# Editing a nanobody at its interface with CopZ

The target is the copper chaperone CopZ: MKQQFSIEGMSCNHCAARVEETVSALDGVQKVKVNLKKANGTVKFDETKVQSEKICQAINGLGYKAEVI

The starting nanobody (VHH) is: QVQLQESGGGLVQAGGSLRLSCAASGSIDNILAEGWYRQAPGKQRELVAAIVSNGMRVYANSVKGRFTISRDNAANTVYLQMNSLKPEDTAVYYCNVLIRVSARITADYWGQGTQVTVSS

Predicted structure:
């Protein structure tokens, strides 16, 4: 499954990289691409192992604001 | 300034276990994440495990089911329990704490690293 997320509060490439590595470490996440300039991310994941809510929770745990779009 | 000190690294045979500790020398405010990275020779540093600010724990796919991250708040210490170790786990392991400095700025604290070597 492939889902796009809005991600508010990222201000640098290190912020985007931290989001990518953290989300990639969730069980069931296959691929992550974060776009700093557009303030969004695209995640490919196995919906039987992880849901979009958990992906948002991981990003929110880093201090950003994530919503499904 | 706060310093992170890793301990518990060493030489172990494949299939063995090690427990890494990361103790902070003082209080760290505004923690967003804390955890462990590793770097093997000739490779880029990679995330191993982390606890994010809402308590969620994440693990690299290569270590899931074998490694467990935990925190002892009373001791101000983060642990990495490493079981079923493989030669591919050989690396320098670094403790990391990510903090919020301001609304738009984050910063890292890094330990100096502890060597883990897994022999076949």
């Amino acid at each position: 499954m492939k889902q796009q997320f809005s991600i508010e509060g990222m201000s640098c490439n290190h912020c985007a990289a931290r989001v990518e590595e953290t989300v990639s470490a969730l069980d069931g996440v296959q691929k992550v691409k974060v776009n700093l300039k557009k303030a969004n991310g695209t995640v490919k994941f196995d919906e039987t192992k992880v849901q979009s809510e958990k992906i948002c929770q991981a990003i929110n745990g880093l201090g950003y604001k994530a919503e499904v779009i | 300034q706060v310093q992170l000190q890793e301990s518990g690294g060493g030489l172990v045979q494949a299939g063995g276990s090690l427990r890494l500790s990361c103790a902070a020398s003082g209080s760290i405010d505004n923690i967003l994440a804390e955890g462990w990275y590793r770097q093997a020779p000739g490779k880029q540093r990679e995330l191993v495990a982390a606890i994010v600010s809402n308590g969620m724990r994440v693990y690299a796919n290569s270590v899931k089911g074998r490694f467990t991250i935990s925190r002892d708040n009373a001791a101000n210490t983060v642990y990495l329990q490493m079981n079923s170790l493989k030669p591919e786990d050989t690396a320098v392991y670094y403790c990391n704490v990510l903090i919020r400095v301001s609304a738009r700025i984050t910063a890292d604290y890094w330990g100096q690293g502890t060597q883990v070597t897994v022999s076949s």

Residues are numbered sequentially along each chain, not by an antibody scheme. All structures and binding outcomes here are computed predictions, and none comes from an assay.

The site spans two helical stretches of CopZ and nearby loops. At the start, the nanobody's CDR2 lies against target Q57, A58, G61 and L62, while its framework meets target E21 and D27. CDR3 reaches target S11, R18 and G63. Each step edits the baseline, the best design so far, and is compared with it.

## The contacts around target G61 and L62

Step 1 combines L32→I in CDR1, Y59→I in CDR2 and R100→I in CDR3, and predicted affinity falls sharply. In the baseline, L32 rests on target L62, Y59 grazes target A25, and R100 hydrogen-bonds to the backbone of target G63. Isoleucine's side chain cannot make that bond, but the variant has no reliable pose to explain the loss.

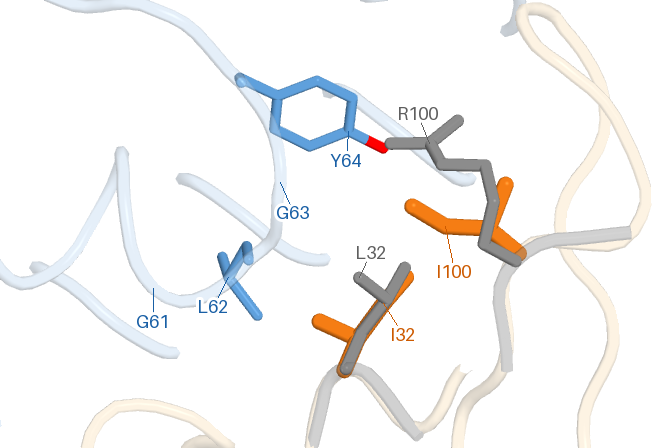
L32→I and R100→I near target G61, L62, G63 and Y64, overlaid on the earlier pose, with old side chains gray, new ones orange and target residues blue. Here and below, any dashes link polar atoms that lie close in one sampled model; the text goes by what most predictions agree on, which may be fewer bonds.

Step 2 makes V52→L in CDR2, and the modelled interface improves. Valine packs on target G61 and L62, whereas leucine keeps G61 and reaches target T22 and A58. Its extra carbon probably fills the space between the helices better, although binder L47 loses target E21 and binder V58 loses target L26. L52 joins the baseline.

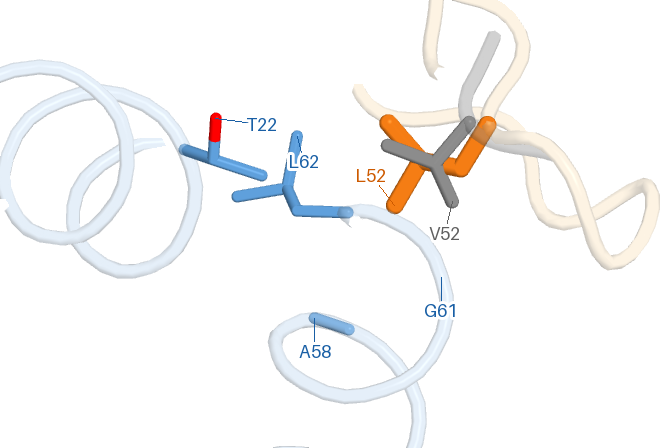
V52→L beside target T22, A58, G61 and L62.

Step 3 pairs the reversal L52→V with D29→S in CDR1 and V101→I in CDR3, a set predicted to be harmful. Positions 29 and 101 make no lasting target contact in either form. Valine regains target L62 but gives up T22 and A58, so step 2 makes it the likeliest cause. The baseline keeps L52.

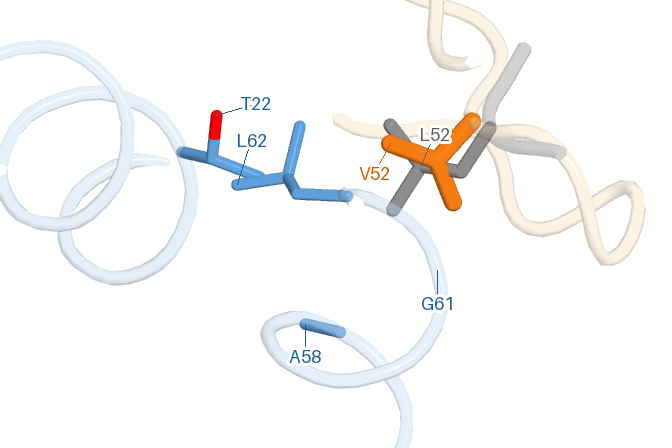
L52→V among target T22, A58, G61 and L62.

## CDR3 and the surface around target R18

With R100→L and R104→Y in step 4, predicted affinity falls. R100 only brushes target L62, G63 and Y64 in this baseline, and leucine has no stable contact. Y104 keeps the backbone hydrogen bond to target S11 and adds packing on target G9. These contacts do not clearly explain the decline, and both edits are dropped.

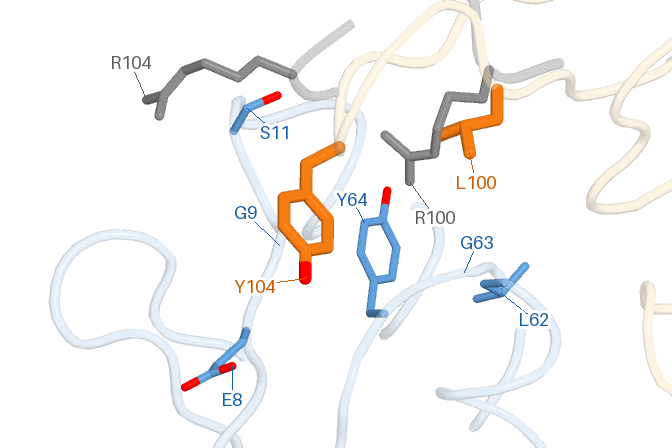
R104→Y and R100→L with target E8, G9, S11, L62, G63 and Y64.

Step 5 brings V58→I, L98→Y and R104→G, together predicted to be beneficial. L98 packs only on target R18. Tyrosine keeps that contact, adds target L62 and hydrogen-bonds to target Y64, plausibly because it offers both a broad ring and a hydroxyl. I58 retains target T22 but loses A25, and binder K64 stops packing on target D27. G104 still bonds to target S11 through its backbone, which needs no side chain. All three edits carry forward, with their separate shares unknown.

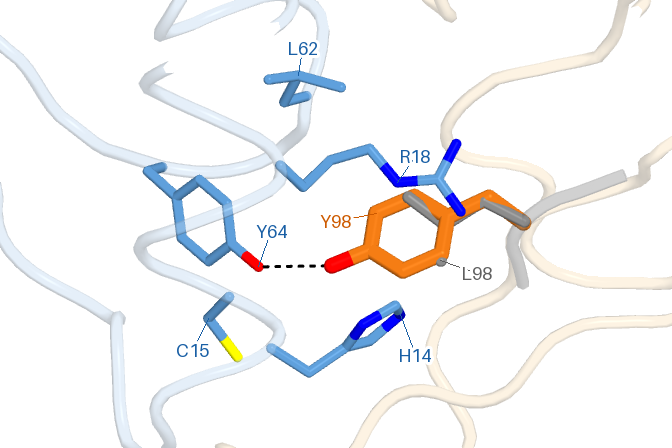
L98→Y with target H14, C15, R18, L62 and Y64.

In step 6, Y98→W, R100→M and D108→Y make the modelled interface deteriorate badly. Tryptophan packs widely, on target C15, R18, L62 and Y64, and binder Y37 gains packing on R18. However, the hydrogen bond from position 98 to target Y64 disappears, as does the one from position 100 to target G63. Y108 packs on target H14, replacing aspartate's hydrogen bond to H14 and salt bridge with R18. Extra packing seems a poor trade for these polar contacts, and the baseline stands.

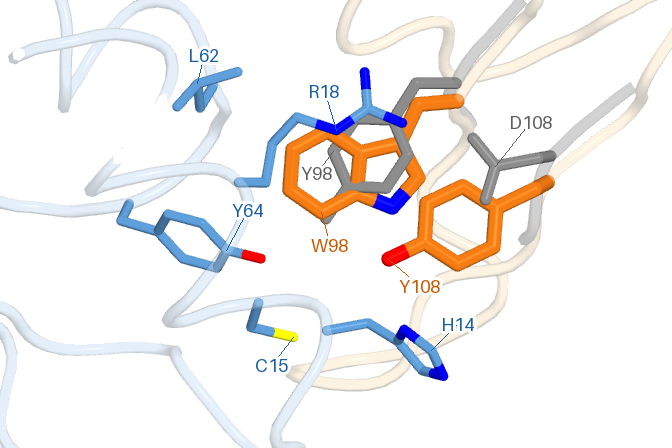
Y98→W and D108→Y near target H14, C15, R18, L62 and Y64.

Step 7 introduces A33→Q in CDR1 with T106→E and D108→G in CDR3, and predicted affinity rises. A33 only skims target L62, whereas glutamine hydrogen-bonds to target R18. T106 lightly touches target C15 and Y64. The longer, acidic E106 forms a salt bridge with target R18, hydrogen-bonds to H14 and Y64, and packs on H14, C15 and R18.

G108 leaves the interface, so the acidic partner for target R18 has effectively moved to a position that may suit it better. Binder Y37 and N96 lose hydrogen bonds to R18, and L52 loses target T22. The three edits enter the baseline as a group.

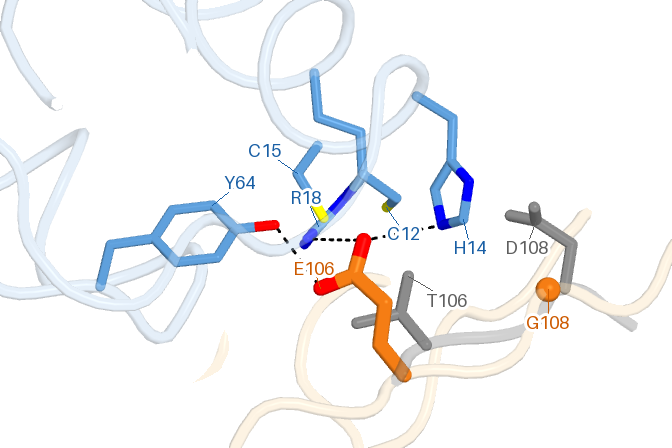
T106→E and D108→G with target C12, H14, C15, R18 and Y64.

## Where the three CDRs meet the helices

Step 8 tries L32→F and Q33→T, which are predicted to be strongly deleterious. Phenylalanine packs on target L62, which leucine now only grazes. Threonine keeps a hydrogen bond to target R18, and binder E106 gains packing on target Y64. The contacts do not account for this result, and neither edit is kept.

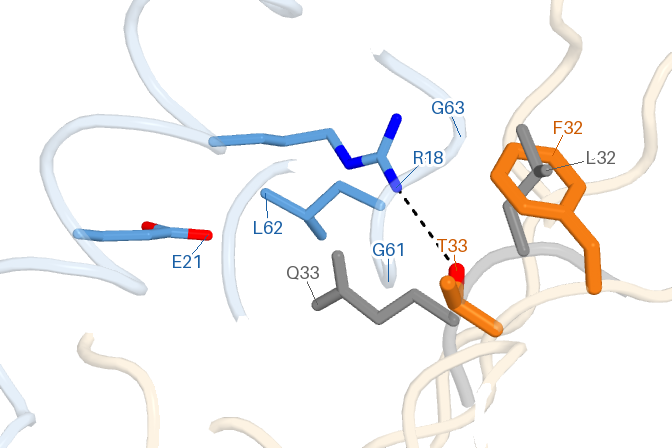
Q33→T and L32→F beside target R18, E21, G61, L62 and G63.

After L52→V, Y98→G and R100→K in step 9, predicted affinity drops steeply. No dependable pose emerges. The edits shorten the side chain lying on target A58, G61 and L62, remove the ring now lying on target H14 and R18, and alter the donor to target G63. Any of these could contribute, and all are discarded.

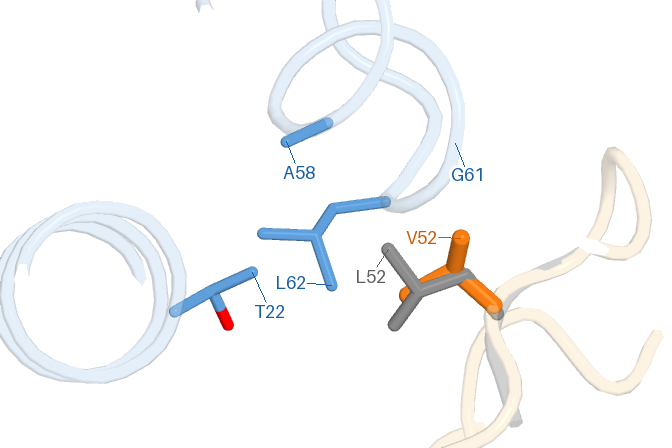
L52→V with target T22, A58, G61 and L62.

Step 10 combines L32→A, S53→D and Y98→H, and the modelled interface deteriorates severely. The variant cannot be placed with confidence. In the baseline, S53 hydrogen-bonds to the backbone of target G61 through both its main chain and its side chain, and aspartate lacks serine's donor hydroxyl. Alanine trims a marginal contact, while histidine offers target H14 and R18 a smaller ring. The baseline is unchanged.

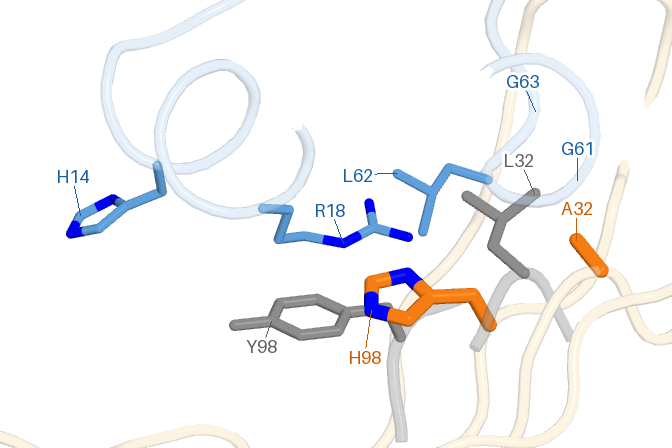
Y98→H and L32→A near target H14, R18, G61, L62 and G63.

M56→W, Y98→L and E106→S, in step 11, are predicted to be very harmful. Again the pose is uncertain. Rigid tryptophan may not fit where flexible methionine lies along target K54, Q57 and A58. Leucine removes the ring at 98, and serine cannot supply the salt bridge with target R18. None is retained.

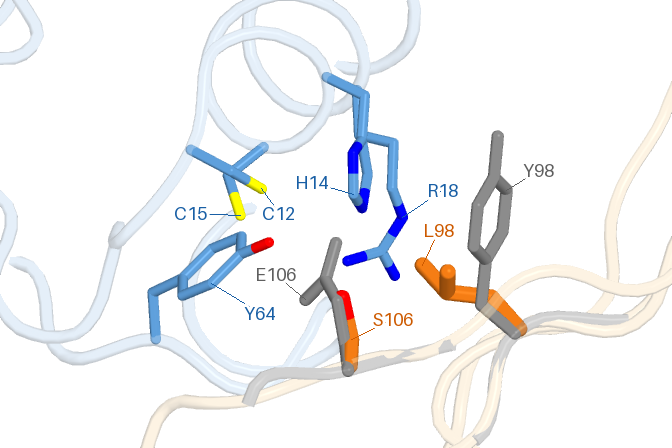
E106→S and Y98→L overlaid on the earlier pose, with target C12, H14, C15, R18 and Y64.

Step 12 makes only N54→R, and predicted affinity falls a long way. Asparagine hydrogen-bonds to the backbone of target Q57 and packs on target G61, while the arginine variant has no trustworthy pose. A compact amide probably suits this close approach better than a long, charged side chain, so N54 stays.

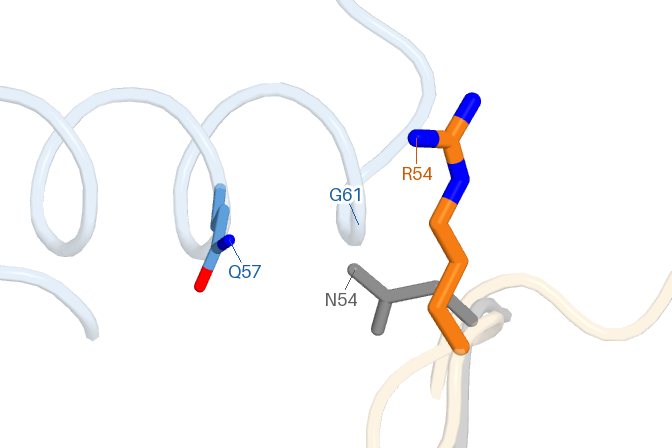
N54→R next to target Q57 and G61.

For step 13, L32→F, Q33→W and E106→K are predicted to be highly deleterious. With no convincing pose, explanations rest on the baseline. Tryptophan replaces an amide that bonds to target R18, lysine puts positive charge where that arginine had an acidic partner, and phenylalanine adds bulk near target L62. Repulsion and crowding are both plausible, and the set is rejected.

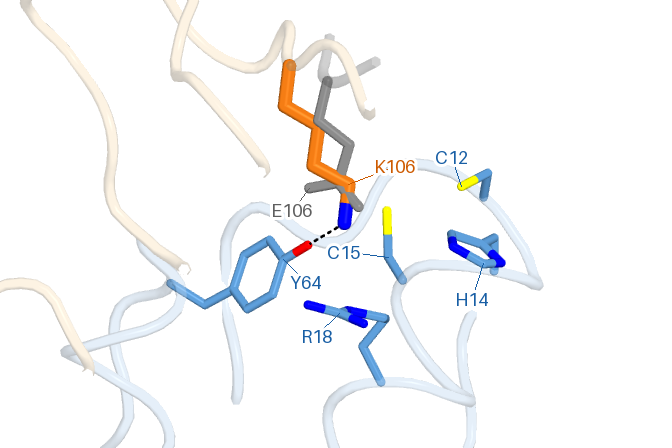
E106→K with target C12, H14, C15, R18 and Y64.

Step 14 tests Y98→S alone, and the modelled interface deteriorates greatly. Serine hydrogen-bonds to target R18 but loses tyrosine's packing on target H14 and R18. This suggests that a hydroxyl cannot stand in for the ring's broad surface. Y98 remains.

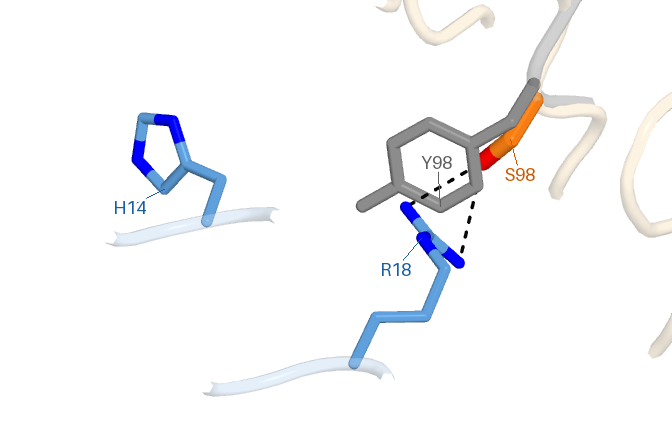
Y98→S beside target H14 and R18.

## CDR2 packing and the CDR3 loop

With L52→Y in step 15, predicted affinity plunges. Leucine sits against target A58, G61 and L62, and the tyrosine variant finds no reliable pose. The space there is probably too tight for the ring, and L52 is kept.

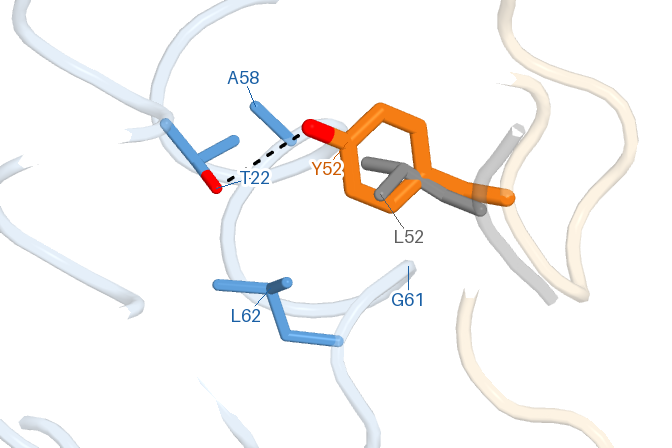
L52→Y with target T22, A58, G61 and L62.

Step 16 makes V101→L and I105→S, a pair predicted to be helpful. Position 101 has no persistent target contact before or after, and position 105 only brushes target S11 in both forms. Nearby, binder E106 gains packing on target C12, while G104 loses its backbone bond to S11. A small shift in the loop may be responsible, though the contacts leave the cause unclear. Both edits join the baseline.

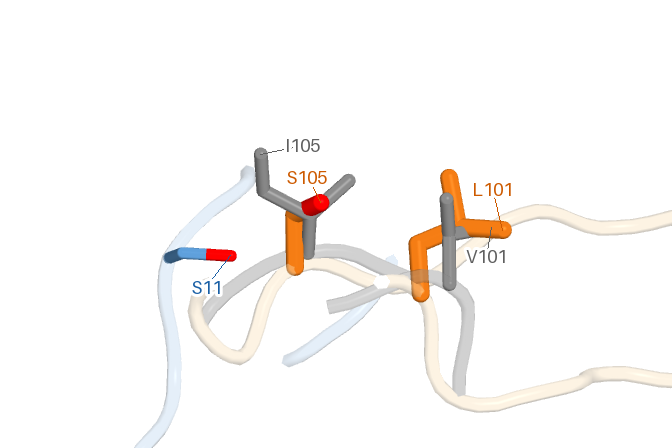
I105→S and V101→L with target S11.

Step 17 makes L52→T, which is predicted to be strongly harmful. Threonine keeps target G61 but loses A58 and L62. Shorter and more polar than leucine, it likely leaves this nonpolar patch underfilled. The baseline retains L52.

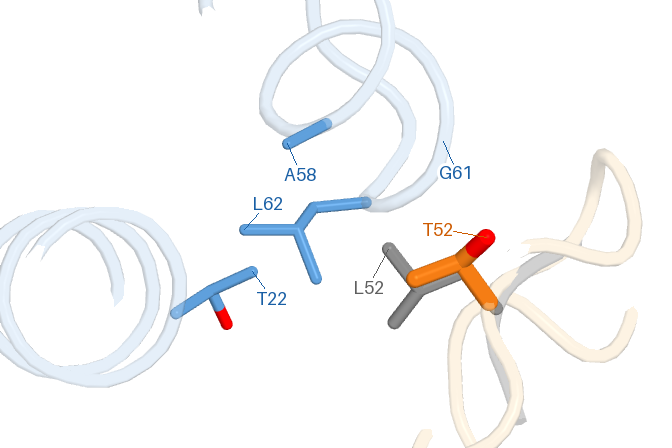
L52→T among target T22, A58, G61 and L62.

## What the predictions favor against CopZ

The best design comes from step 16, with a confidently modelled interface and far better predicted binding than the start. It carries A33→Q, V52→L, V58→I, L98→Y, V101→L, R104→G, I105→S, T106→E and D108→G.

Its sequence is: QVQLQESGGGLVQAGGSLRLSCAASGSIDNILQEGWYRQAPGKQRELVAAILSNGMRIYANSVKGRFTISRDNAANTVYLQMNSLKPEDTAVYYCNVYIRLSAGSEAGYWGQGTQVTVSS

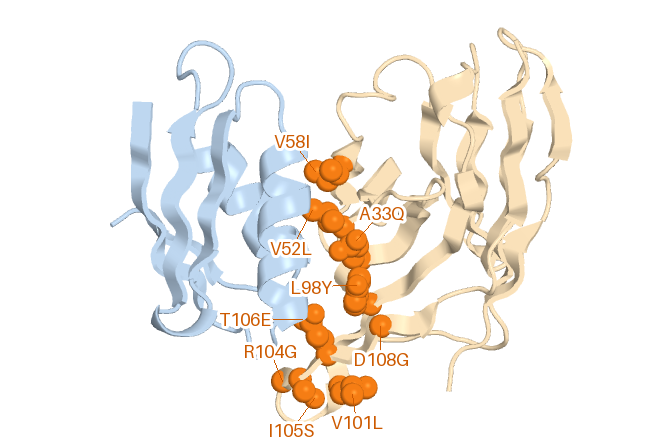
The final complex, with the target pale blue, the binder pale orange and side chains that differ from the start as orange spheres.

In CDR2, the predictions favor a medium-sized hydrophobic side chain at 52, against target A58, G61 and L62. Leucine outperforms the shorter valine and threonine and the bulkier tyrosine. Compact, polar S53 and N54 bond to the target backbone, while M56 and I58 pack along the helices.

Around target H14 and R18, the predictions favor tyrosine's ring at 98. They also favor glutamate at 106 with glutamine at 33, although these two are only tested in groups. Binder R100 bonds to target G63, and framework Y37, L47 and K64 complete the interface at target E21 and A25.

The single edits argue against shrinking or greatly enlarging 52, placing arginine at 54 and removing the ring at 98. Grouped edits suggest, less firmly, that a binder should also keep L32 and R100 and avoid losing its acidic partner for target R18.